Interviewer: The target is vacuolar protein sorting-associated protein 28 from Kickxellomycotina.

Target sequence: MDTEVKLFNSSTERERYENLADLYAIIVSLENLERSFIRDSVTQSEYTTECSKLLSQYKTVSQIVNKPDLKEFAHTYKLSCAAALHRLDVGVPSTIEHETVDVSGNNVKHVAKIVQDFITVLDALNLNMLAVDKLHPLLTDLVKDLNSASFLPADYKWRSTLKDWLITLNKMKASDELDADQSRQLIFDLEKAYADFHKALDSKE

Starting binder: DDDDDDRDFFNRLRSQFNELVKNGDEDFLYRAFARIFKNWSTLYGRGAVRRRLRKYSSDDPDFARFLDEVLAEI

Folding the sequences together gives this model.
């Protein structure tokens, strides 16, 4: 291994490291807030105010740490934070984002359920719950809710991809576990599906 | 209901605490959790946060002691 010549210039590198801890905290706080909103544990007003504060804190910290790679950061610190990362990418609270998307209001509860389904299965995987009998019902709920989501375009490809995962699980015994490669691929597929789900909501008709 | 949500949040916090303790960087751990609880206290009120922490950390004395130290500083 190459010799490490990097020395901590104590003040500047300490400040950068402290700002990474702040970034960690912002992501964890935002993930908790997003989950609380989905579960109706906070009001729309409380959510919007706090989400705006966290997004502003992120903007400041992101400039200081030179625009971090959030997926790599989450992987490095083993964070299960799909909702937070999505919110940081969008840059505005869900209540503001959905003012234009929720034109009819008909699908608000359906969207919330699908978001909950995504977060639930991603959490299970990140907590290393790899057994088929633990994952199958969670993934089934997600696929069922995606299939009944008539507001999604017909070319939302992740219905098919996630259904293929259910077929894979059905060939396994209930106590069998996904291996590391399967777990990593399923997490990747779910994260892509989640990001594209939100993108599809913006692309009406 | 609310108990299920709080339990899930505390299980996630405890997992995160354990991961960061393995890394051995106590300054990172302390700074990160201080901000998390400051944000949470702003949202729910300091008294409610303290009650929840007591309810869900009483069976893990190392985690409970750490949380008490963090809350004393914010």
């Amino acid at each position: 291994m190459d010799t490490e010549v990097k020395l901590f210039n104590s003040s500047t590198e300490r400040e950068r490291y402290e700002n990474l801890a702040d970034l960690y905290a912002i992501i964890v706080s935002l993930e908790n807030l997003e989950r609380s909103f989905i579960r109706d544990s906070v009001t729309q007003s409380e959510y919007t105010t706090e989400c705006s504060k966290l997004l502003s804190q992120y903007k400041t910290v992101s400039q200081i740490v030179n625009k971090p790679d959030l997926k790599e950061f989450a992987h490095t610190y083993k964070l299960s934070c799909a909702a937070a990362l999505h919110r940081l990418d969008v840059g505005v609270p869900s209540t503001i984002e959905h003012e234009t998307v929720d034109v009819s209001g008909n699908n608000v509860k359906h969207v919330a359920k699908i978001v909950q389904d995504f977060i639930t299965v991603l959490d299970a995987l990140n907590l290393n719950m790899l057994a088929v009998d633990k994952l199958h019902p969670l993934l089934t709920d997600l696929v069922k809710d995606l299939n009944s989501a008539s507001f999604l375009p017909a070319d939302y490809k992740w219905r098919s991809t996630l259904k293929d995962w259910l077929i894979t699980l059905n060939k396994m015994k209930a106590s069998d576990e996904l291996d590391a490669d399967q777990s990593r691929q399923l997490i990747f597929d779910l994260e892509k599906a989640y990001a594209d789900f939100h993108k599809a909501l913006d692309s009406k008709e | 209901d609310d108990d299920d949500d709080d339990r899930d949040f505390f299980n996630r916090l405890r997992s995160q605490f354990n991961e960061l303790v393995k890394n051995g960087d106590e300054d990172f751990l302390y700074r990160a959790f201080a901000r998390i609880f400051k944000n949470w206290s702003t949202l729910y009120g300091r008294g409610a946060v303290r009650r929840r922490l007591r309810k869900y950390s009483s069976d893990d004395p190392d985690f409970a002691r750490f949380l008490d130290e963090v809350l004393a500083e914010i």

Designer: Every structure here, and every gain, loss or neutral effect, is computed rather than measured.

Interviewer: The first step is R12Q with R31L. Binder R12, in helix 1, lies against target R35 and hydrogen-bonds to the S80 backbone. Binder R31, in helix 2, contacts target E18, A21 and D22. What happens?

Designer: The pair ranks worse. Q12 hardly reaches the target, and L31 gives up the D22 salt bridge and a hydrogen bond to the E18 backbone. Those losses probably outweigh any relief from separating like charges.

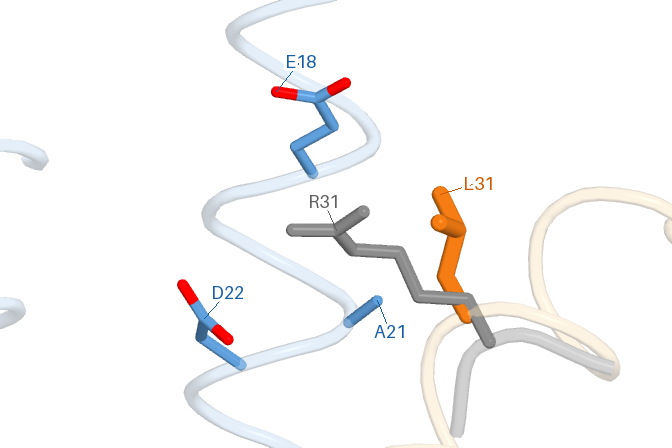
R31L beside target E18, A21 and D22, with the old side chain gray, the new one orange and target residues blue. Here and below, any dashes link polar atoms that lie close in one sampled model; some don't hold up in repeat predictions, and the text doesn't count them.

Interviewer: What about D8Q and F28Y? D8 forms salt bridges with target R35 and R39, while F28 nestles among target Y17, L20, A21, Y24 and Y77.

Designer: They are predicted to impair binding severely. Q8 loses the bridges, and Y28 keeps only target A21 and Y77. This largely nonpolar patch may accommodate a hydroxyl poorly, though either edit could be responsible.

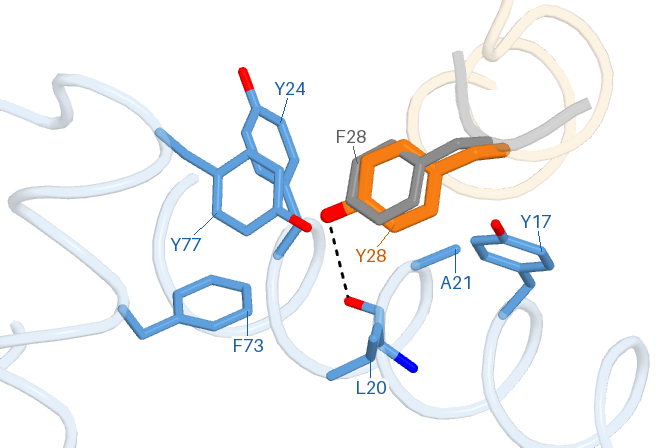
F28Y among target Y17, L20, A21, Y24 and Y77.

Interviewer: Next are D25S and T42K. D25, in the binder's loop, hydrogen-bonds to target Y17, and T42, in helix 2, grazes target E50 and K53.

Designer: The ranking hardly moves. S25 lets go of Y17, which suggests that bond is dispensable. K42 sits near the target's positive K53 without bridging to E50.

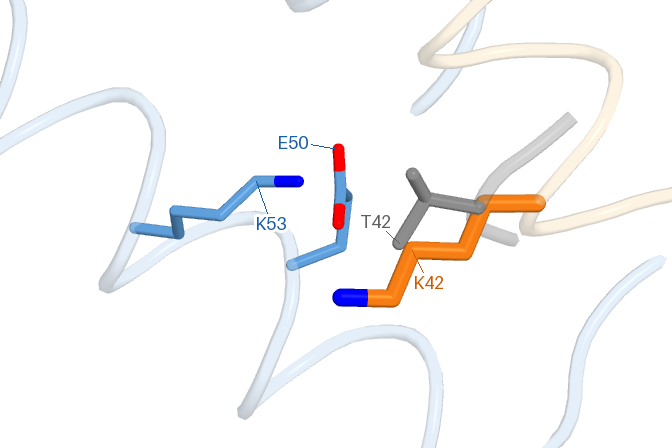
T42K near target E50 and K53.

Interviewer: And T42R at that lightly engaged position, with D5F? In helix 1, D5 has a salt bridge to target R39 and a hydrogen bond to S41.

Designer: This outperforms the start in silico and becomes the template for further edits. F5 lies against target R35 and R39, while R42 bridges to target E50 and rests along K53. A ring against arginines and a new charge pair could both help, even though binder D8 loses its bridge to R39.

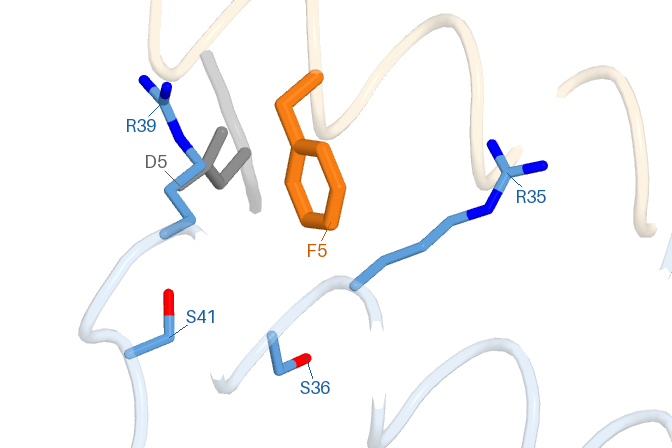
D5F with target R35, S36, R39 and S41.

Interviewer: How do N39T and Y44D fare in helix 2? N39 hydrogen-bonds to target S29, and Y44 bonds to target S36 and leans on V42.

Designer: They rank worse. T39 touches target S29 and E50 without the hydrogen bond, and D44 finds no lasting partner. The missing bonds and lost ring contact are plausible causes.

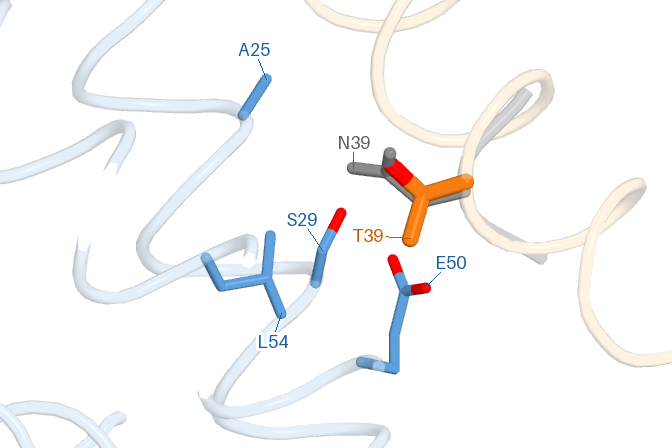
N39T near target S29, E50 and L54.

Interviewer: Take F9Y and L43F. F9 rests on target N32, and L43 on target L33, V42 and E50.

Designer: That combination underperforms in silico. Y9 keeps N32 and F43 adds target E46, but binder Y44 loses its hold on V42. The larger ring may crowd its neighbor.

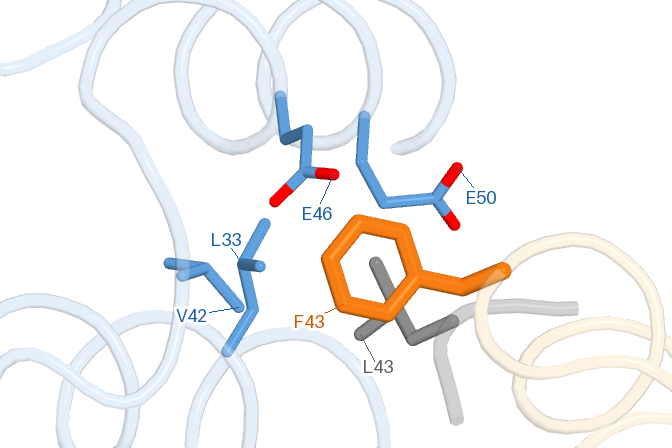
L43F among target L33, V42, E46 and E50.

Interviewer: What of R12Y with F28N? R12 lies beside target R35, and F28 occupies the patch around target Y24.

Designer: The design ranks far worse. Y12 reaches target L79 and the S80 backbone, but N28 loses target L20, Y24 and Y77. A small polar amide probably cannot cover that surface as a phenyl ring does.

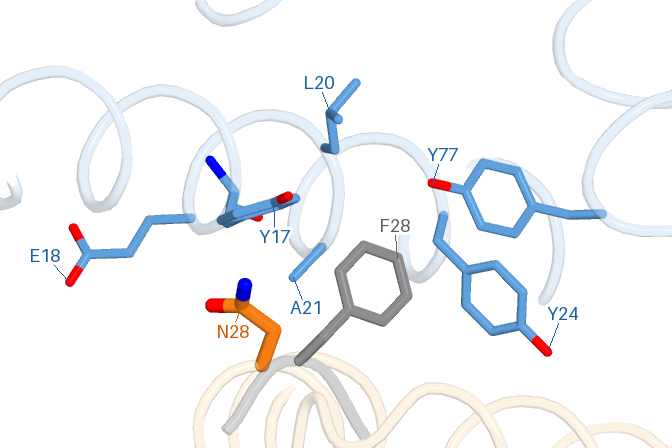
F28N with target Y17, L20, A21, Y24 and Y77.

Interviewer: Now N39L and R42D, at the binder positions that pair with target S29 and E50?

Designer: Together they are predicted to impair binding greatly. L39 only skims the surface, and D42 has no stable contact. Aspartate is short and shares E50's negative charge, so repulsion may compound the loss of the polar bonds.

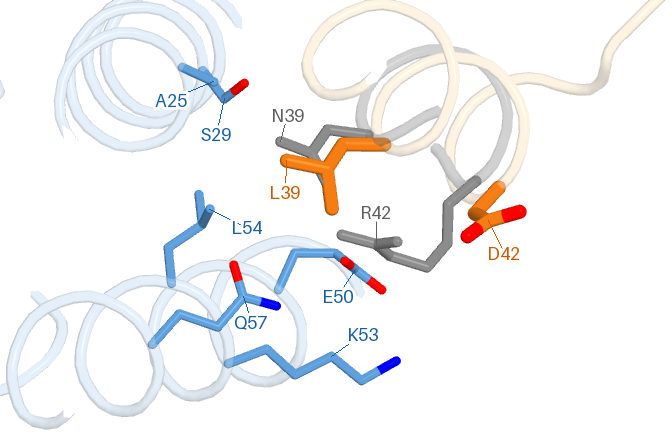
N39L and R42D near target S29, E50, K53 and L54.

Interviewer: Suppose the edits are D2A and R42K. D2 just brushes target R39, while R42 has its bridge to target E50.

Designer: The result ranks worse. A2 makes no lasting contact, and K42 loses the bridge while staying near target K53. Positive charge alone seems insufficient, and arginine's reach may matter, although D2A could contribute.

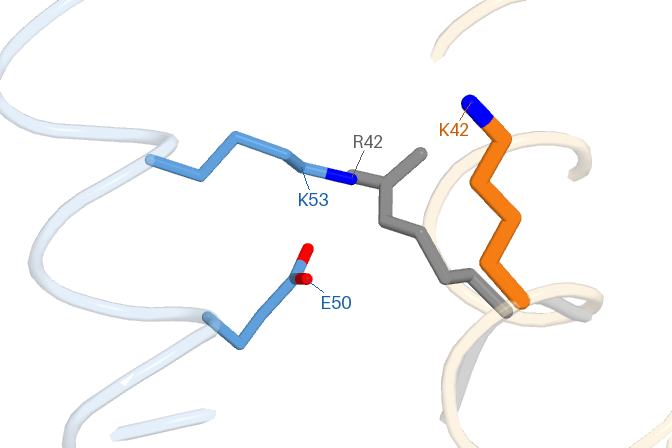
R42K beside target E50 and K53.

Interviewer: How about E19R with N39L? E19, in helix 1, touches target K78, and N39 bonds to target S29.

Designer: They rank about level with the template, which stays. R19 adds a hydrogen bond to the target's Y77 backbone, and L39 now settles against target S29, E50 and L54. Leucine can apparently be tolerated, pointing toward R42D in the earlier drop, unless R19 is compensating here.

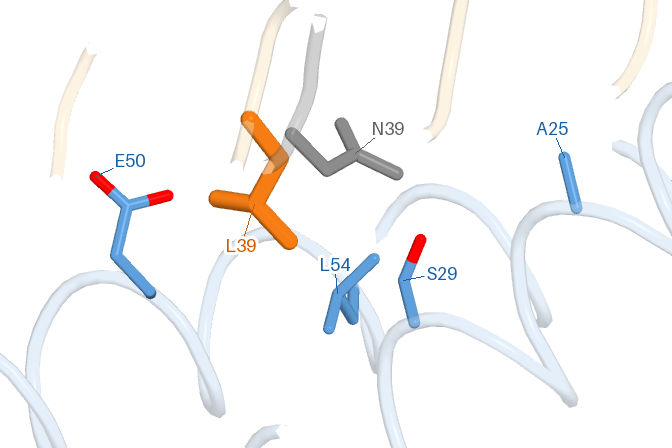
N39L with target A25, S29, E50 and L54.

Interviewer: The next step pairs F9L and Q16Y in helix 1, where F9 meets target N32 and Q16 meets target L79.

Designer: It is predicted to improve binding, and both edits join the template. L9 retains N32. Y16 spans target V28 and L79 and hydrogen-bonds to the S80 backbone. Tyrosine's ring and polar tip make it the likelier contributor, but neither edit appears alone.

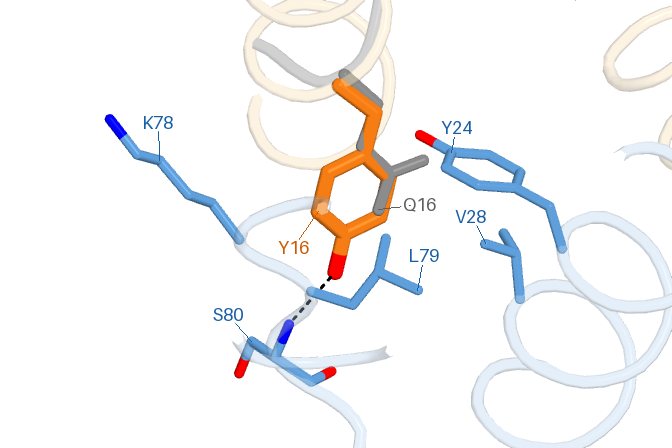
Q16Y among target V28, L79 and S80.

Interviewer: What follows from A32L and L43F? In helix 2, A32 sits against target Y24 and L43 against target V42.

Designer: The variant underperforms heavily in silico, and its placement is too uncertain to assign contacts. Since the earlier design with L43F still docks, I suspect that leucine overfills the space against Y24.

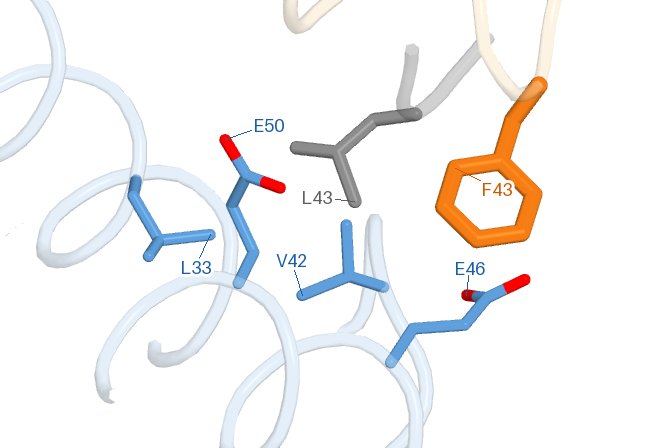
L43F near target L33, V42, E46 and E50, with the variant laid onto the template's pose.

Interviewer: And D1S with D2L, at the binder's N terminus? Both aspartates engage target R39, D1 through its backbone and D2 through a salt bridge.

Designer: Predicted binding is essentially unchanged, so the template stands. S1 only grazes R39, and L2 scarcely reaches target S41. Chain ends often fray, which may make these bonds worth little.

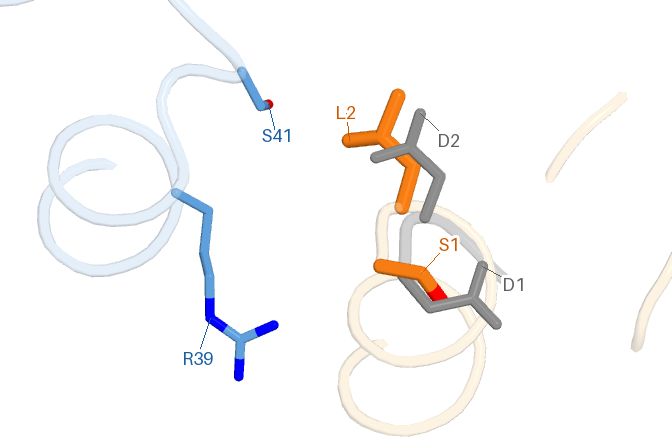
D1S and D2L near target R39 and S41.

Interviewer: Consider Y16D and Y44R. Y16 contacts target V28, L79 and S80, and Y44 covers target V42.

Designer: These rank worse. D16 trades those partners for a hydrogen bond to target Y24, R44 makes only glancing contact, and binder F5 leaves the target's arginines. Charged side chains seem poor substitutes for rings against valine and leucine.

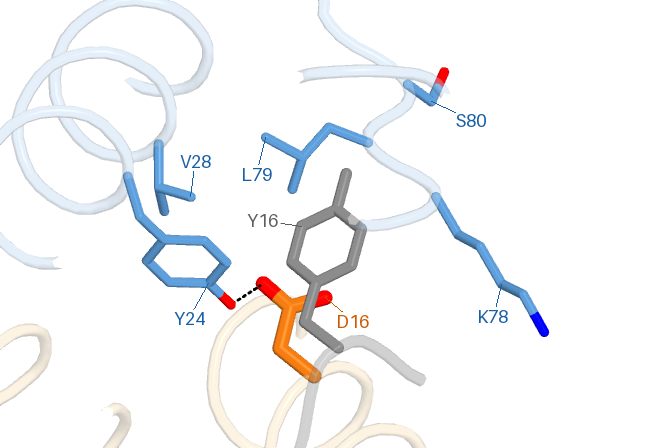
Y16D with target Y24, V28, L79 and S80.

Interviewer: What do F28E and R31L do? F28 sits by target Y24 and Y77, while R31 bonds to target E18 and D22.

Designer: They are predicted to impair binding sharply. E28 is almost out of contact, and L31 rests on E18 without either polar bond. Hydrophobic burial and charge pairing probably both suffer.

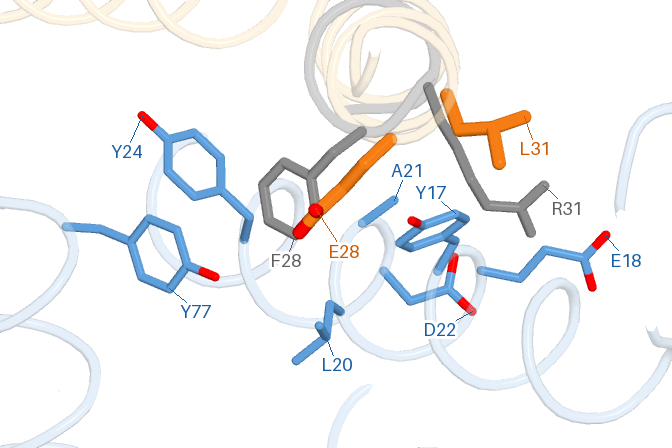
F28E and R31L among target E18, D22, Y24 and Y77.

Interviewer: Then R35K and I36M? Binder R35 bridges to target D22, and I36 lies across target Y24, A25 and V28.

Designer: It is roughly a tie, and neither edit is kept. K35 touches D22 and A25 without the bridge, M36 keeps A25 and V28, and binder W40 gains contact with target V28 and S29. Similar chemistry and the extra packing may offset the losses.

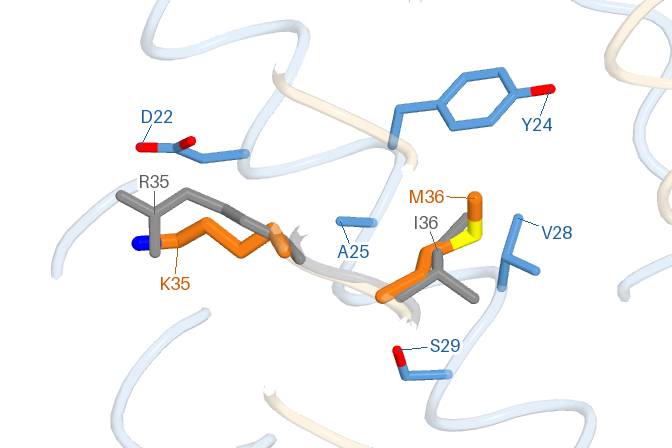
I36M and R35K beside target D22, Y24, A25 and V28.

Interviewer: How do L20E and D25E compare? Binder L20, in helix 1, lies against target Y24 and Y77, while D25 now only brushes target Y17.

Designer: They rank far worse. Neither glutamate holds a contact, and the binder shifts on the target. Given the neutral step containing D25S, a charge against the tyrosine rings at binder position 20 is the likelier cause.

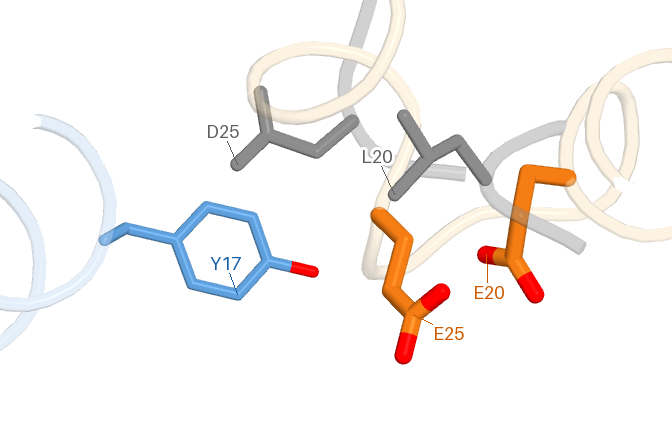
L20E and D25E with target Y17, the old binder laid onto the new pose.

Interviewer: And R31P with I36F? R31 engages target E18, A21 and D22, and I36 covers target Y24, A25 and V28.

Designer: This pair underperforms in silico. P31 keeps just a faint touch on A21, and F36 lies toward target S29 and N32, leaving Y24 and A25. Proline removes the salt bridge and may also strain helix 2.

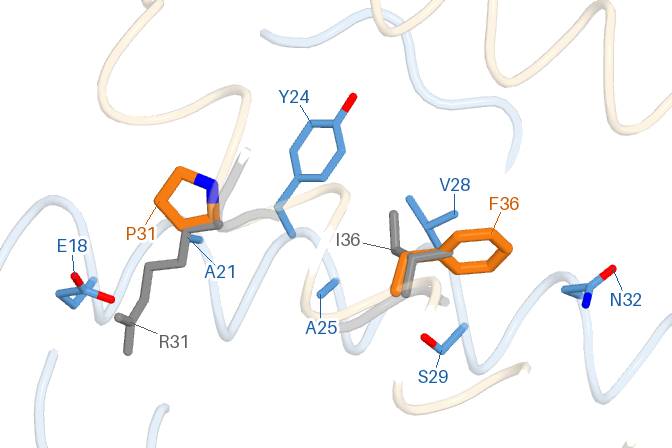
I36F and R31P near target E18, A21, V28, S29 and N32.

Interviewer: Which design is best overall?

Designer: The template carrying D5F, F9L, Q16Y and T42R. It ranks far better than the start, and its interface is confidently predicted.

Final binder: DDDDFDRDLFNRLRSYFNELVKNGDEDFLYRAFARIFKNWSRLYGRGAVRRRLRKYSSDDPDFARFLDEVLAEI

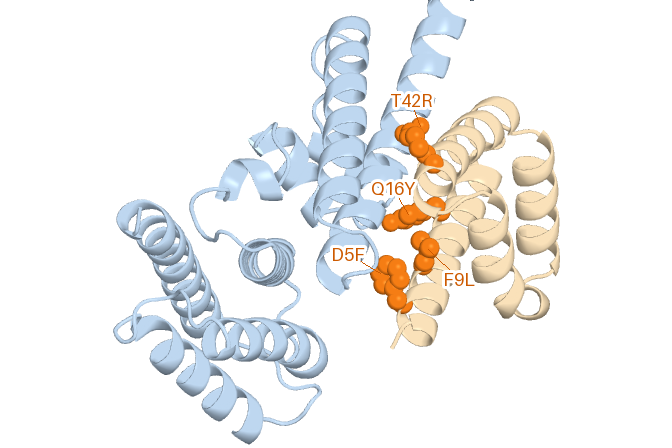
The final complex, with the target pale blue, the binder pale orange and side chains that differ from the start as orange spheres.

Interviewer: So what does this target want from a binder?

Designer: The edits come in pairs, so individual roles are inferred. The predictions favor a hydrophobic center around target Y24, with binder F28 and L20, a small residue at 32, and isoleucine or methionine at 36. They also favor rings at binder 5, against the target's arginines, at 16, between target V28 and L79, and at 44, over target V42. Arginines at binder 31 and 42 suit target D22 and E50.

Binder positions 1, 2 and 25 look more forgiving. The predictions disfavor polar replacements at binder 20 and 28, charges at 16 and 44, aspartate at 42, proline at 31, and extra bulk at 32 or 43.